Refining a minibinder against a bacterial ABM domain-containing protein

The target was a bacterial ABM domain-containing protein, with this sequence: MIGAVTVSRFEIPVGKDREYEEMLRSFGDEVADDKGFVATSVWQDIDSPHKFMRVTAFRDFDSLFSSYDEMVASGFLEAAVEKWGIAPDVMRVEPVARHGVGVEQFRTHDVMSLSIRAMEPGYGDEWIEKMKYNFEEVSVLPGMEGWFIGRSDEVEDEIVGMVSWDTEEACRRTIPDSVHYDIRVFRRYR

The starting binder had this sequence: MKGMSPEEQIEAIEDPDARAYARELYKLYADEGIAAHELIRMAKNNPRFKNNKEVLLFLVRLL

The predicted pose of the binder on its target:
Amino acid sequence: MIGAVTVSRFEIPVGKDREYEEMLRSFGDEVADDKGFVATSVWQDIDSPHKFMRVTAFRDFDSLFSSYDEMVASGFLEAAVEKWGIAPDVMRVEPVARHGVGVEQFRTHDVMSLSIRAMEPGYGDEWIEKMKYNFEEVSVLPGMEGWFIGRSDEVEDEIVGMVSWDTEEACRRTIPDSVHYDIRVFRRYR
Amino acid sequence: MKGMSPEEQIEAIEDPDARAYARELYKLYADEGIAAHELIRMAKNNPRFKNNKEVLLFLVRLL
Repeated sequence: MIGAVTVSRFEIPVGKDREYEEMLRSFGDEVADDKGFVATSVWQDIDSPHKFMRVTAFRDFDSLFSSYDEMVASGFLEAAVEKWGIAPDVMRVEPVARHGVGVEQFRTHDVMSLSIRAMEPGYGDEWIEKMKYNFEEVSVLPGMEGWFIGRSDEVEDEIVGMVSWDTEEACRRTIPDSVHYDIRVFRRYR
Repeated sequence: MKGMSPEEQIEAIEDPDARAYARELYKLYADEGIAAHELIRMAKNNPRFKNNKEVLLFLVRLL
């Protein structure tokens, strides 16, 4: 069971993938033996290839906090800044609702839409219900694999939505032209 | 090197402009409860400091 998720956003200069491969791999090596770690995956924004996201699943928040406390104490995060200039925007996310293939089981070559929206305080539950309705509407469409809705542990009423698709076309077909909050489309990066 | 307080870490920053910015961000963190990841997001959206290692090192220690 997944009780906590991190969504970690960072940037790698375009064309520098080889130089940063050690950094991308080292996170997995760092957390692989941590108690309560479940899975981690890296995603690249299709339209902004310098933008990356790492999604990491933990059994619970205690496991998440322990892993990050260890990374701070060991100097792992400082080393990422020193060596590569990477200070990730790490959101700690509580799962609220899910369907189909879980974030821990996303396949190689999957495409994922990500939405992050900070609602006015008190409006997070309303937005969650609207997202559930919308995600249930697309669940019957060809290529839909699963969806996830979570709530920031740190920022009141900041809501995360992820929908996994087998193709970019399937994914983009569900994104309205007139949506004004940030919805980004990612491809699984190795 | 254990245990420099955040205030001590700020005062150790060599670039005076980076030091002032880190002090400003720390006030948001300590006084107003703004989360560390929000501060990192703010720094990454500030063209002057988004690549400033002294600021970024300070911020990741708050995670």

Every structure and every effect on binding described here was predicted by a computer model, not measured.

The first step was N51H. The binder's Asn51 lay in a loop and had no steady contact with the target. The replacement was predicted to be harmless but no improvement, so the starting design remained the incumbent, the best design so far. His51 found no lasting partner either, which probably explains the indifference.

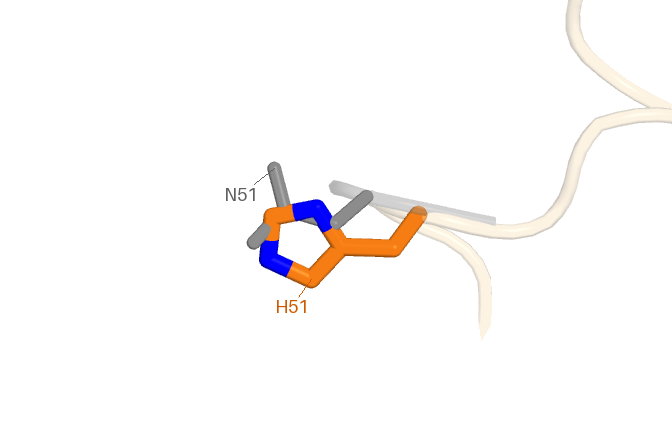
N51H, with no target residue near enough to draw; close-ups show the old side chain in gray, the new one in orange and target residues in blue. Each close-up shows one of several predicted models, with close polar atoms joined by dashes; the discussion ignores those that don't recur across predictions.

Next came H37Q/R48Q. His37, in the binder's third helix, hydrogen-bonded to the target's Asp89 and rested against its Val90 and Met91, while loop residue Arg48 had no regular partner. Predicted affinity decreased, and the pair was dropped. Gln37 kept only the Val90 contact, Gln48 made none, and the binder's Ile40, Leu56 and Leu63 each lost some packing. A looser hold on the target's strand was a plausible cause.

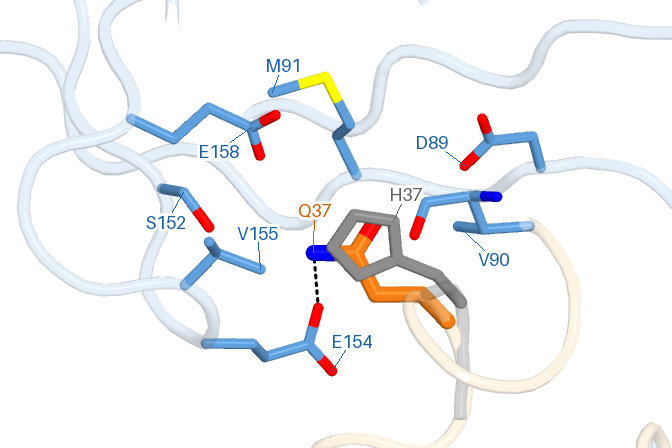
H37Q beside the target's Asp89, Val90 and Met91.

The following step made H37Q alone, again replacing the histidine that touched the target's Asp89, Val90 and Met91. This design was also less likely to bind, by the model, and was set aside. It could not be placed reliably on the target, so its contacts offered no explanation, but in the starting design H37Q was evidently unfavorable even without R48Q.

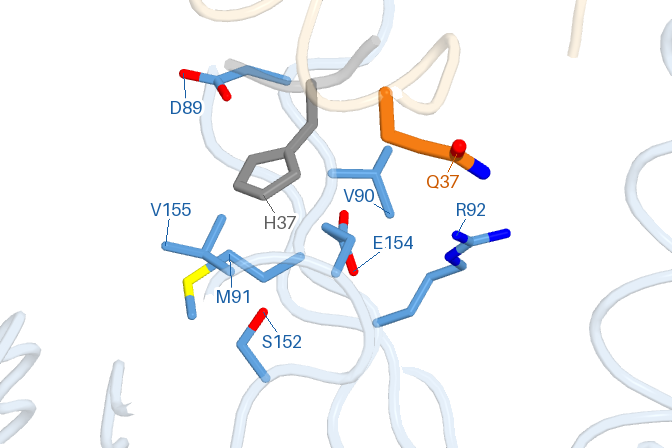
H37Q with target residues including Asp89, Val90, Met91 and Glu154.

A35S/H37Q/K44N combined that replacement with two others. The binder's Ala35, in a loop, lay against the target's Glu154, His37 held the same strand as before, and Lys44 hydrogen-bonded to the backbone of the target's Arg9. Predicted affinity increased greatly, and this design became the incumbent.

On the target, Ser35 now hydrogen-bonded to Glu154, Gln37 to Tyr68, and Asn44 to the backbone of Ala87. The binder's Lys50 also gained a salt bridge with the target's Glu11, although Ile40 and Val60 gave up some packing. The binder seemed to have settled a little differently, letting a glutamine that had been unfavorable alone find a new partner. No single replacement could be credited.

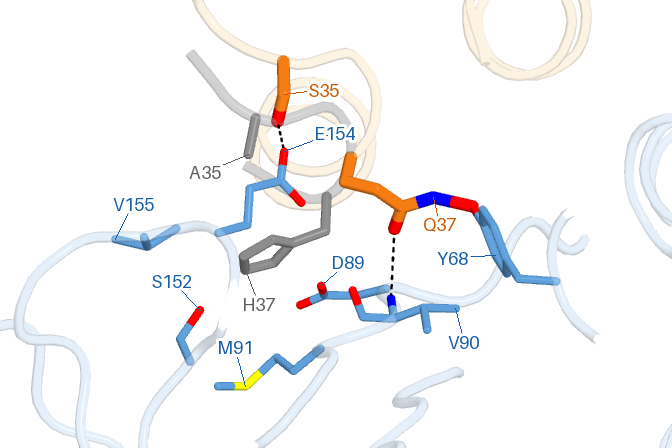
H37Q and A35S among target residues including Tyr68, Asp89 and Glu154.

L57A shortened a leucine in the binder's fourth helix that packed against Glu78, Val81 and Glu82 on a target helix. The predicted effect was strongly negative, and Leu57 stayed. Alanine only grazed those residues, and the binder's Gln37 and Leu63 both lost contact with the target's Tyr68. Leucine probably covered the valine and the nonpolar stems of the glutamates, steadying the binder well beyond its own position.

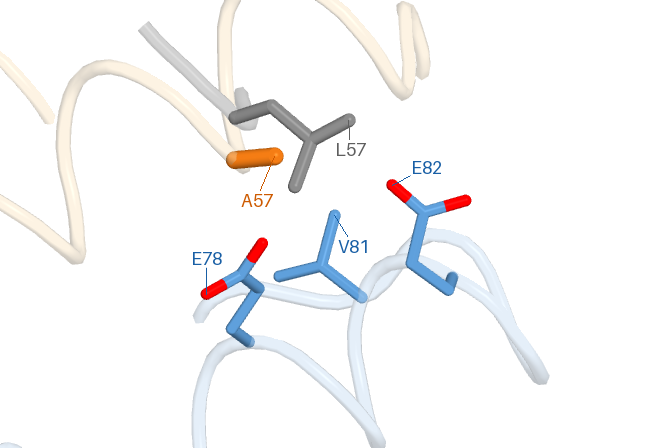
L57A facing the target's Glu78, Val81 and Glu82.

E38R reversed a charge in the third helix. In the incumbent, Glu38 touched the target's Val155 and sat near its likewise negative Glu154. The replacement was predicted to strengthen binding and was carried forward. Arg38 formed a salt bridge with the target's Glu158. The likely benefit was twofold: repulsion from an acidic patch was removed, and attraction took its place.

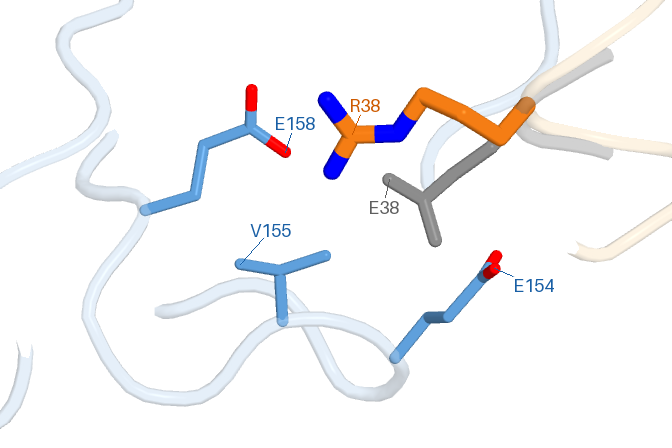
E38R near the target's Glu154, Val155 and Glu158.

The next step was N45D/N51H. The binder's Asn45 had no steady target contact, whereas Asn51 by now hydrogen-bonded to the backbone of the target's Gly85. The model judged the result more likely to bind, making it the new incumbent. Asp45 stayed clear of the target, while His51 kept the hydrogen bond and added packing against the target's Glu11 and Pro13. With the loop now in reach of the target, the ring may have been useful in a way it had not been in the first step, though a contribution from Asp45 could not be excluded.

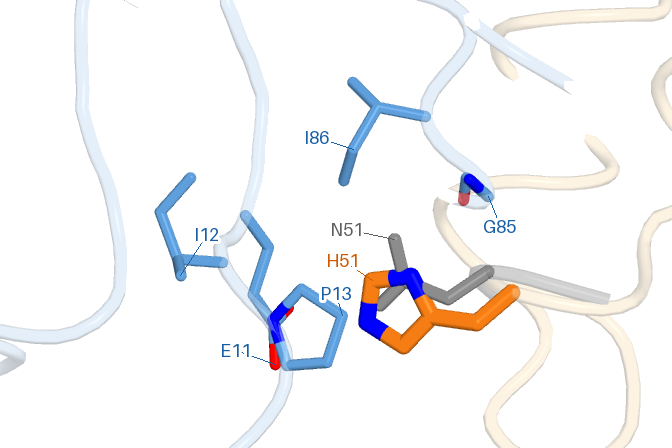
N51H beside the target's Glu11, Pro13 and Gly85.

L57Q put a polar side chain in place of the binder's Leu57, which in this incumbent leaned on the target's Glu78. It was predicted to be very harmful and was rejected. Gln57 touched the target's Glu78 and Val81 and even hydrogen-bonded to the Glu78 backbone, but Gln37 lost its bond to the target's Tyr68 and His51 left the target's Pro13. Together with the alanine result, this suggested that the position needed nonpolar bulk, for which an extra hydrogen bond was no substitute.

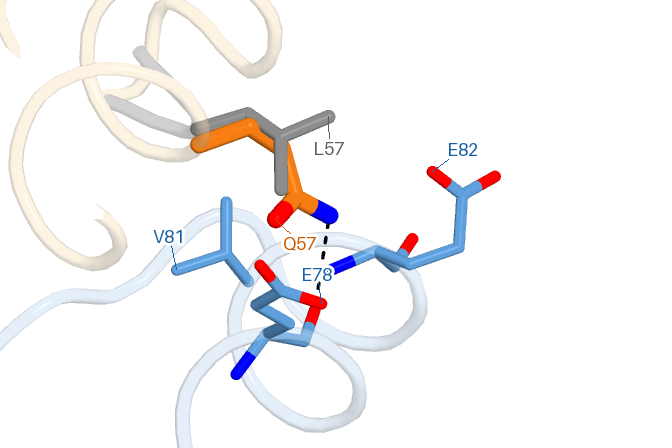
L57Q against the target's Glu78, Val81 and Glu82.

R38F/N44I/K53F exchanged three polar binder residues for hydrophobic ones. On the target, Arg38 had touched Val155 and paired with Glu158, and Asn44 had bonded to the Ala87 backbone. Lys53 had lain along Val81, Glu82 and Gly85, bonding to the Glu82 backbone. Predicted affinity fell steeply, so the incumbent stood. No trustworthy binding arrangement emerged. None of the new side chains could supply the former polar bonds, a possible cause, but the blame could not be apportioned.

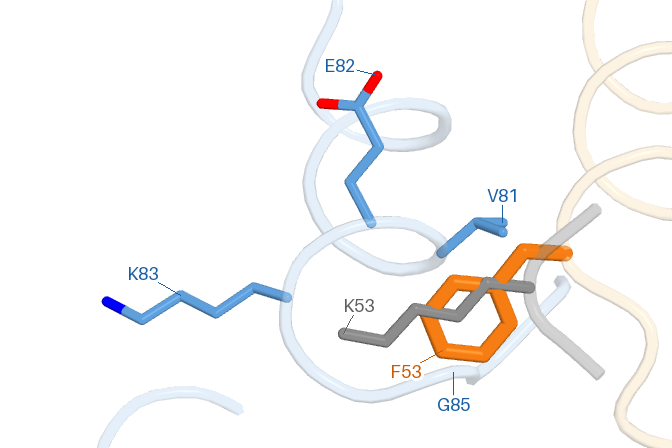
K53F with the target's Val81, Glu82, Lys83 and Gly85.

R41S/K53H changed Lys53 again, with its hold on the target's Val81, Glu82 and Gly85, along with Arg41 in the third helix. That arginine formed salt bridges with the target's Asp89 and Glu158, despite lying near its positive Arg9. The pair was predicted to weaken binding greatly and was not kept. Ser41 hydrogen-bonded to Asp89, and His53 touched Gly85 and bonded to the Val81 backbone. However, the Arg41 salt bridges were gone, as were the binder's Arg38 bridge and His51 hydrogen bond. Losing positive charge opposite an acidic surface probably mattered.

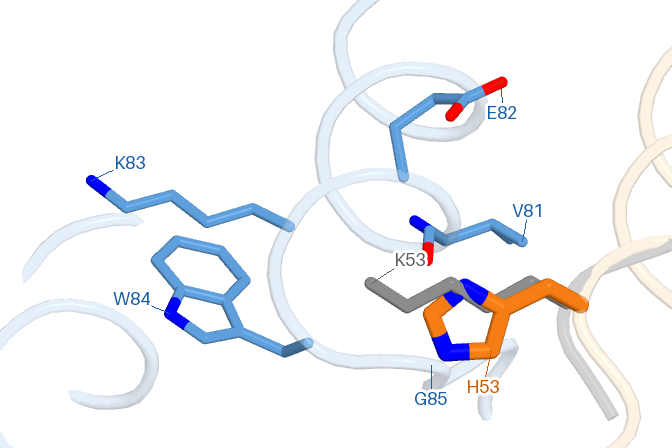
K53H near the target's Val81, Glu82 and Gly85.

R38K/R41L/H51R replaced both arginines that paired with the target's Glu158, as well as the histidine lying against its Glu11, Pro13 and Gly85. By the model, this design was far less likely to bind, and it was discarded. Lys38 had no steady partner, Leu41 merely packed against the target's Asp89, and Arg51 only brushed its Glu11 and Pro13. Keeping a positive charge at position 38 thus did not preserve the salt bridge in this combination. The dismantled charge network was a likely cause.

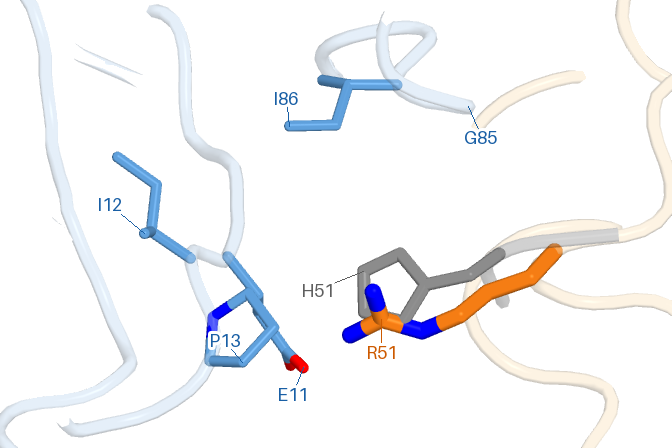
H51R beside the target's Glu11, Pro13 and Gly85.

R41M changed only the binder arginine that bridged the target's Asp89 and Glu158. Predicted affinity decreased sharply, and Arg41 was retained. Methionine packed against the target's Asp89 and Met91, but it could form no salt bridge, and the bond from Gln37 to the target's Tyr68 disappeared. Because methionine is also long and flexible, this single replacement pointed to the charged end of arginine as the important part, outweighing any repulsion from the target's Arg9.

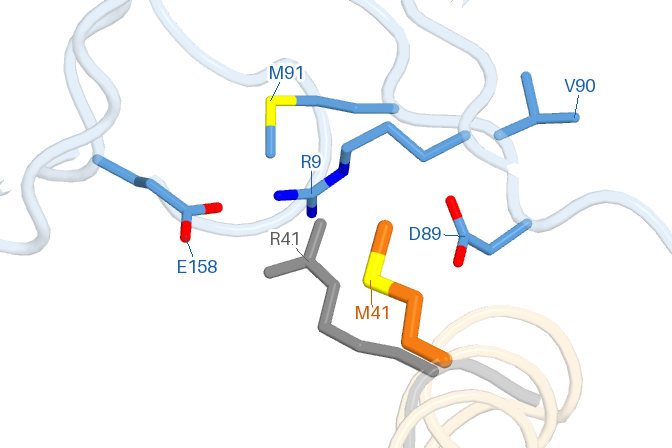
R41M among the target's Arg9, Asp89, Met91 and Glu158.

S35V/L57V replaced the binder serine that hydrogen-bonded to the target's Glu154 and the leucine resting on its Glu78. The predicted effect was negative, and the incumbent was unchanged. Val35 made no steady contact, while Val57 packed against the target's Glu78, Val81 and Glu82. The loss was smaller than with alanine or glutamine at position 57, consistent with valine supplying some of the nonpolar bulk. The missing serine hydrogen bond could also have accounted for the decline.

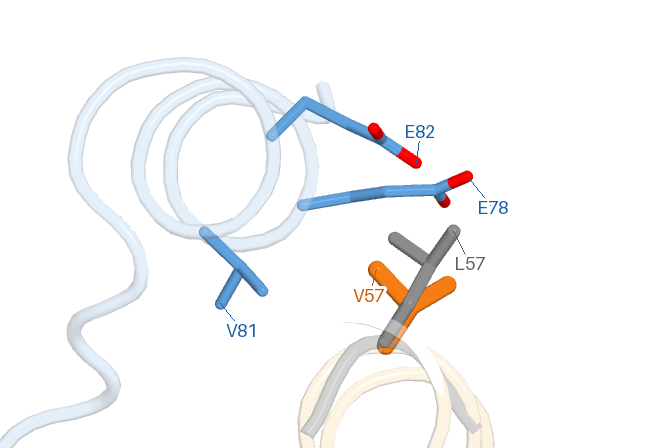
L57V facing the target's Glu78, Val81 and Glu82.

In R41Y/L56A/L63I, the arginine paired with the target's Asp89 and Glu158 was replaced along with two binder leucines. Leu56 packed against the target's Val81, Ile86 and Ala87, and Leu63 against its Val72. The combination was predicted to be very harmful and went no further. Tyr41 lay against the target's Arg9 and Asp89 without salt bridges, Ala56 reached only Val81, and Ile63 kept the Val72 contact. Lost charge pairing could have sufficed, as R41M suggested, and thinner packing at position 56 may have added to it.

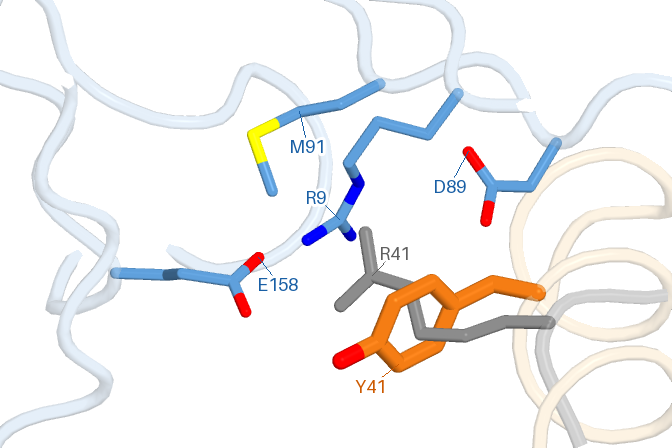
R41Y with the target's Arg9, Asp89, Met91 and Glu158.

R41Q/L56F/R61N altered the same bridging arginine and the leucine covering the target's Val81, Ile86 and Ala87. It also removed the binder's Arg61, which packed against and formed a salt bridge with the target's Glu78. The model predicted much weaker binding, so none of these replacements was adopted. The binder's position was too uncertain for contacts to be read. The loss of two positive charges was a reasonable suspect, leaving the effect of phenylalanine unknown.

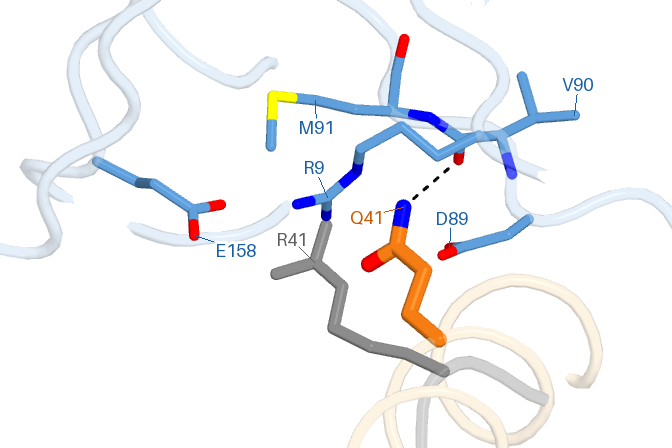
R41Q near the target's Arg9, Asp89 and Glu158.

H51I/R61A replaced the binder histidine that touched the target's Glu11, Pro13 and Gly85, and the arginine paired with its Glu78. The predicted effect was strongly negative, and the incumbent held. Neither new residue maintained a target contact, and the binder's Gln37, Arg38 and Lys50 lost their links to the target's Tyr68, Glu158 and Glu11, respectively. Removing two attachments seemed to loosen the wider interface, although their separate effects were unresolved.

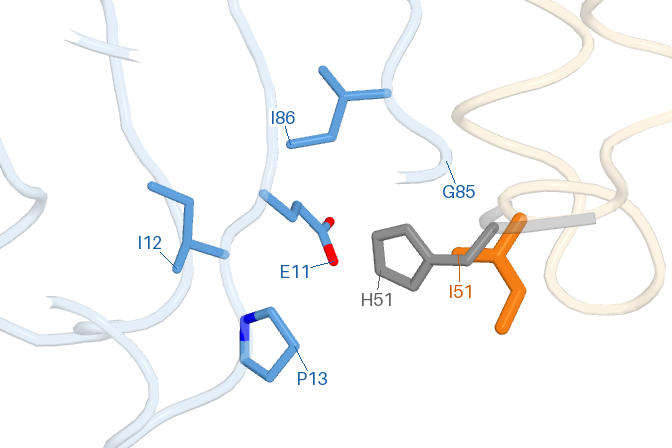
H51I beside the target's Glu11, Pro13 and Gly85.

The best design overall was therefore the incumbent established by N45D/N51H, carrying A35S/H37Q/E38R/K44N/N45D/N51H relative to the start. Its interface was modelled with confidence, and it was far more likely to bind, by the model, than the starting design. Its sequence was: MKGMSPEEQIEAIEDPDARAYARELYKLYADEGISAQRLIRMANDNPRFKHNKEVLLFLVRLL

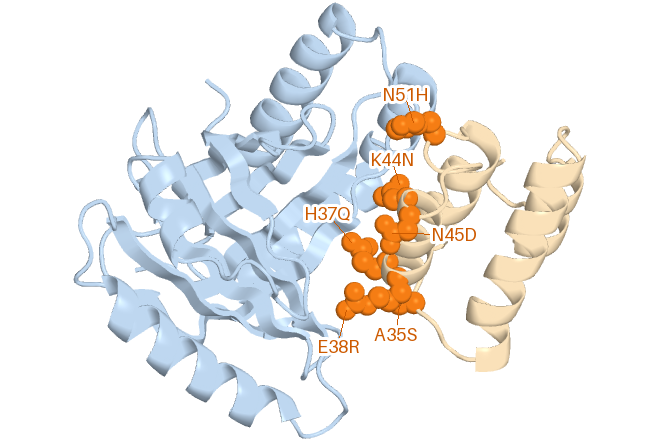
The whole final complex, with the target in pale blue, the binder in pale orange and side chains that differ from the start as orange spheres.

Against this target, the predictions favored positive charge facing the acidic residues Asp89 and Glu158, supplied by arginines at binder positions 38 and 41. They also favored a sizeable nonpolar side chain at position 57, with leucine the best tried, against the target helix bearing Glu78 and Val81. These three positions had the support of single replacements. The binder's Leu56 and Val60 extended the nonpolar patch, and its Lys50 and Arg61 paired with the target's Glu11 and Glu78, but their individual worth was not established.

Around these, the favored design used polar side chains to make hydrogen bonds: Ser35 to the target's Glu154, Gln37 to its Tyr68, and Asn44, His51 and Lys53 to its backbone at Ala87, Gly85 and Glu82. These were best read as a set, since Gln37 alone was predicted to be harmful in the starting design and His51 alone made no difference there. The predictions argued against an acidic residue at position 38, an uncharged one at 41, a very small or polar one at 57, and trading several polar contacts for hydrophobic bulk.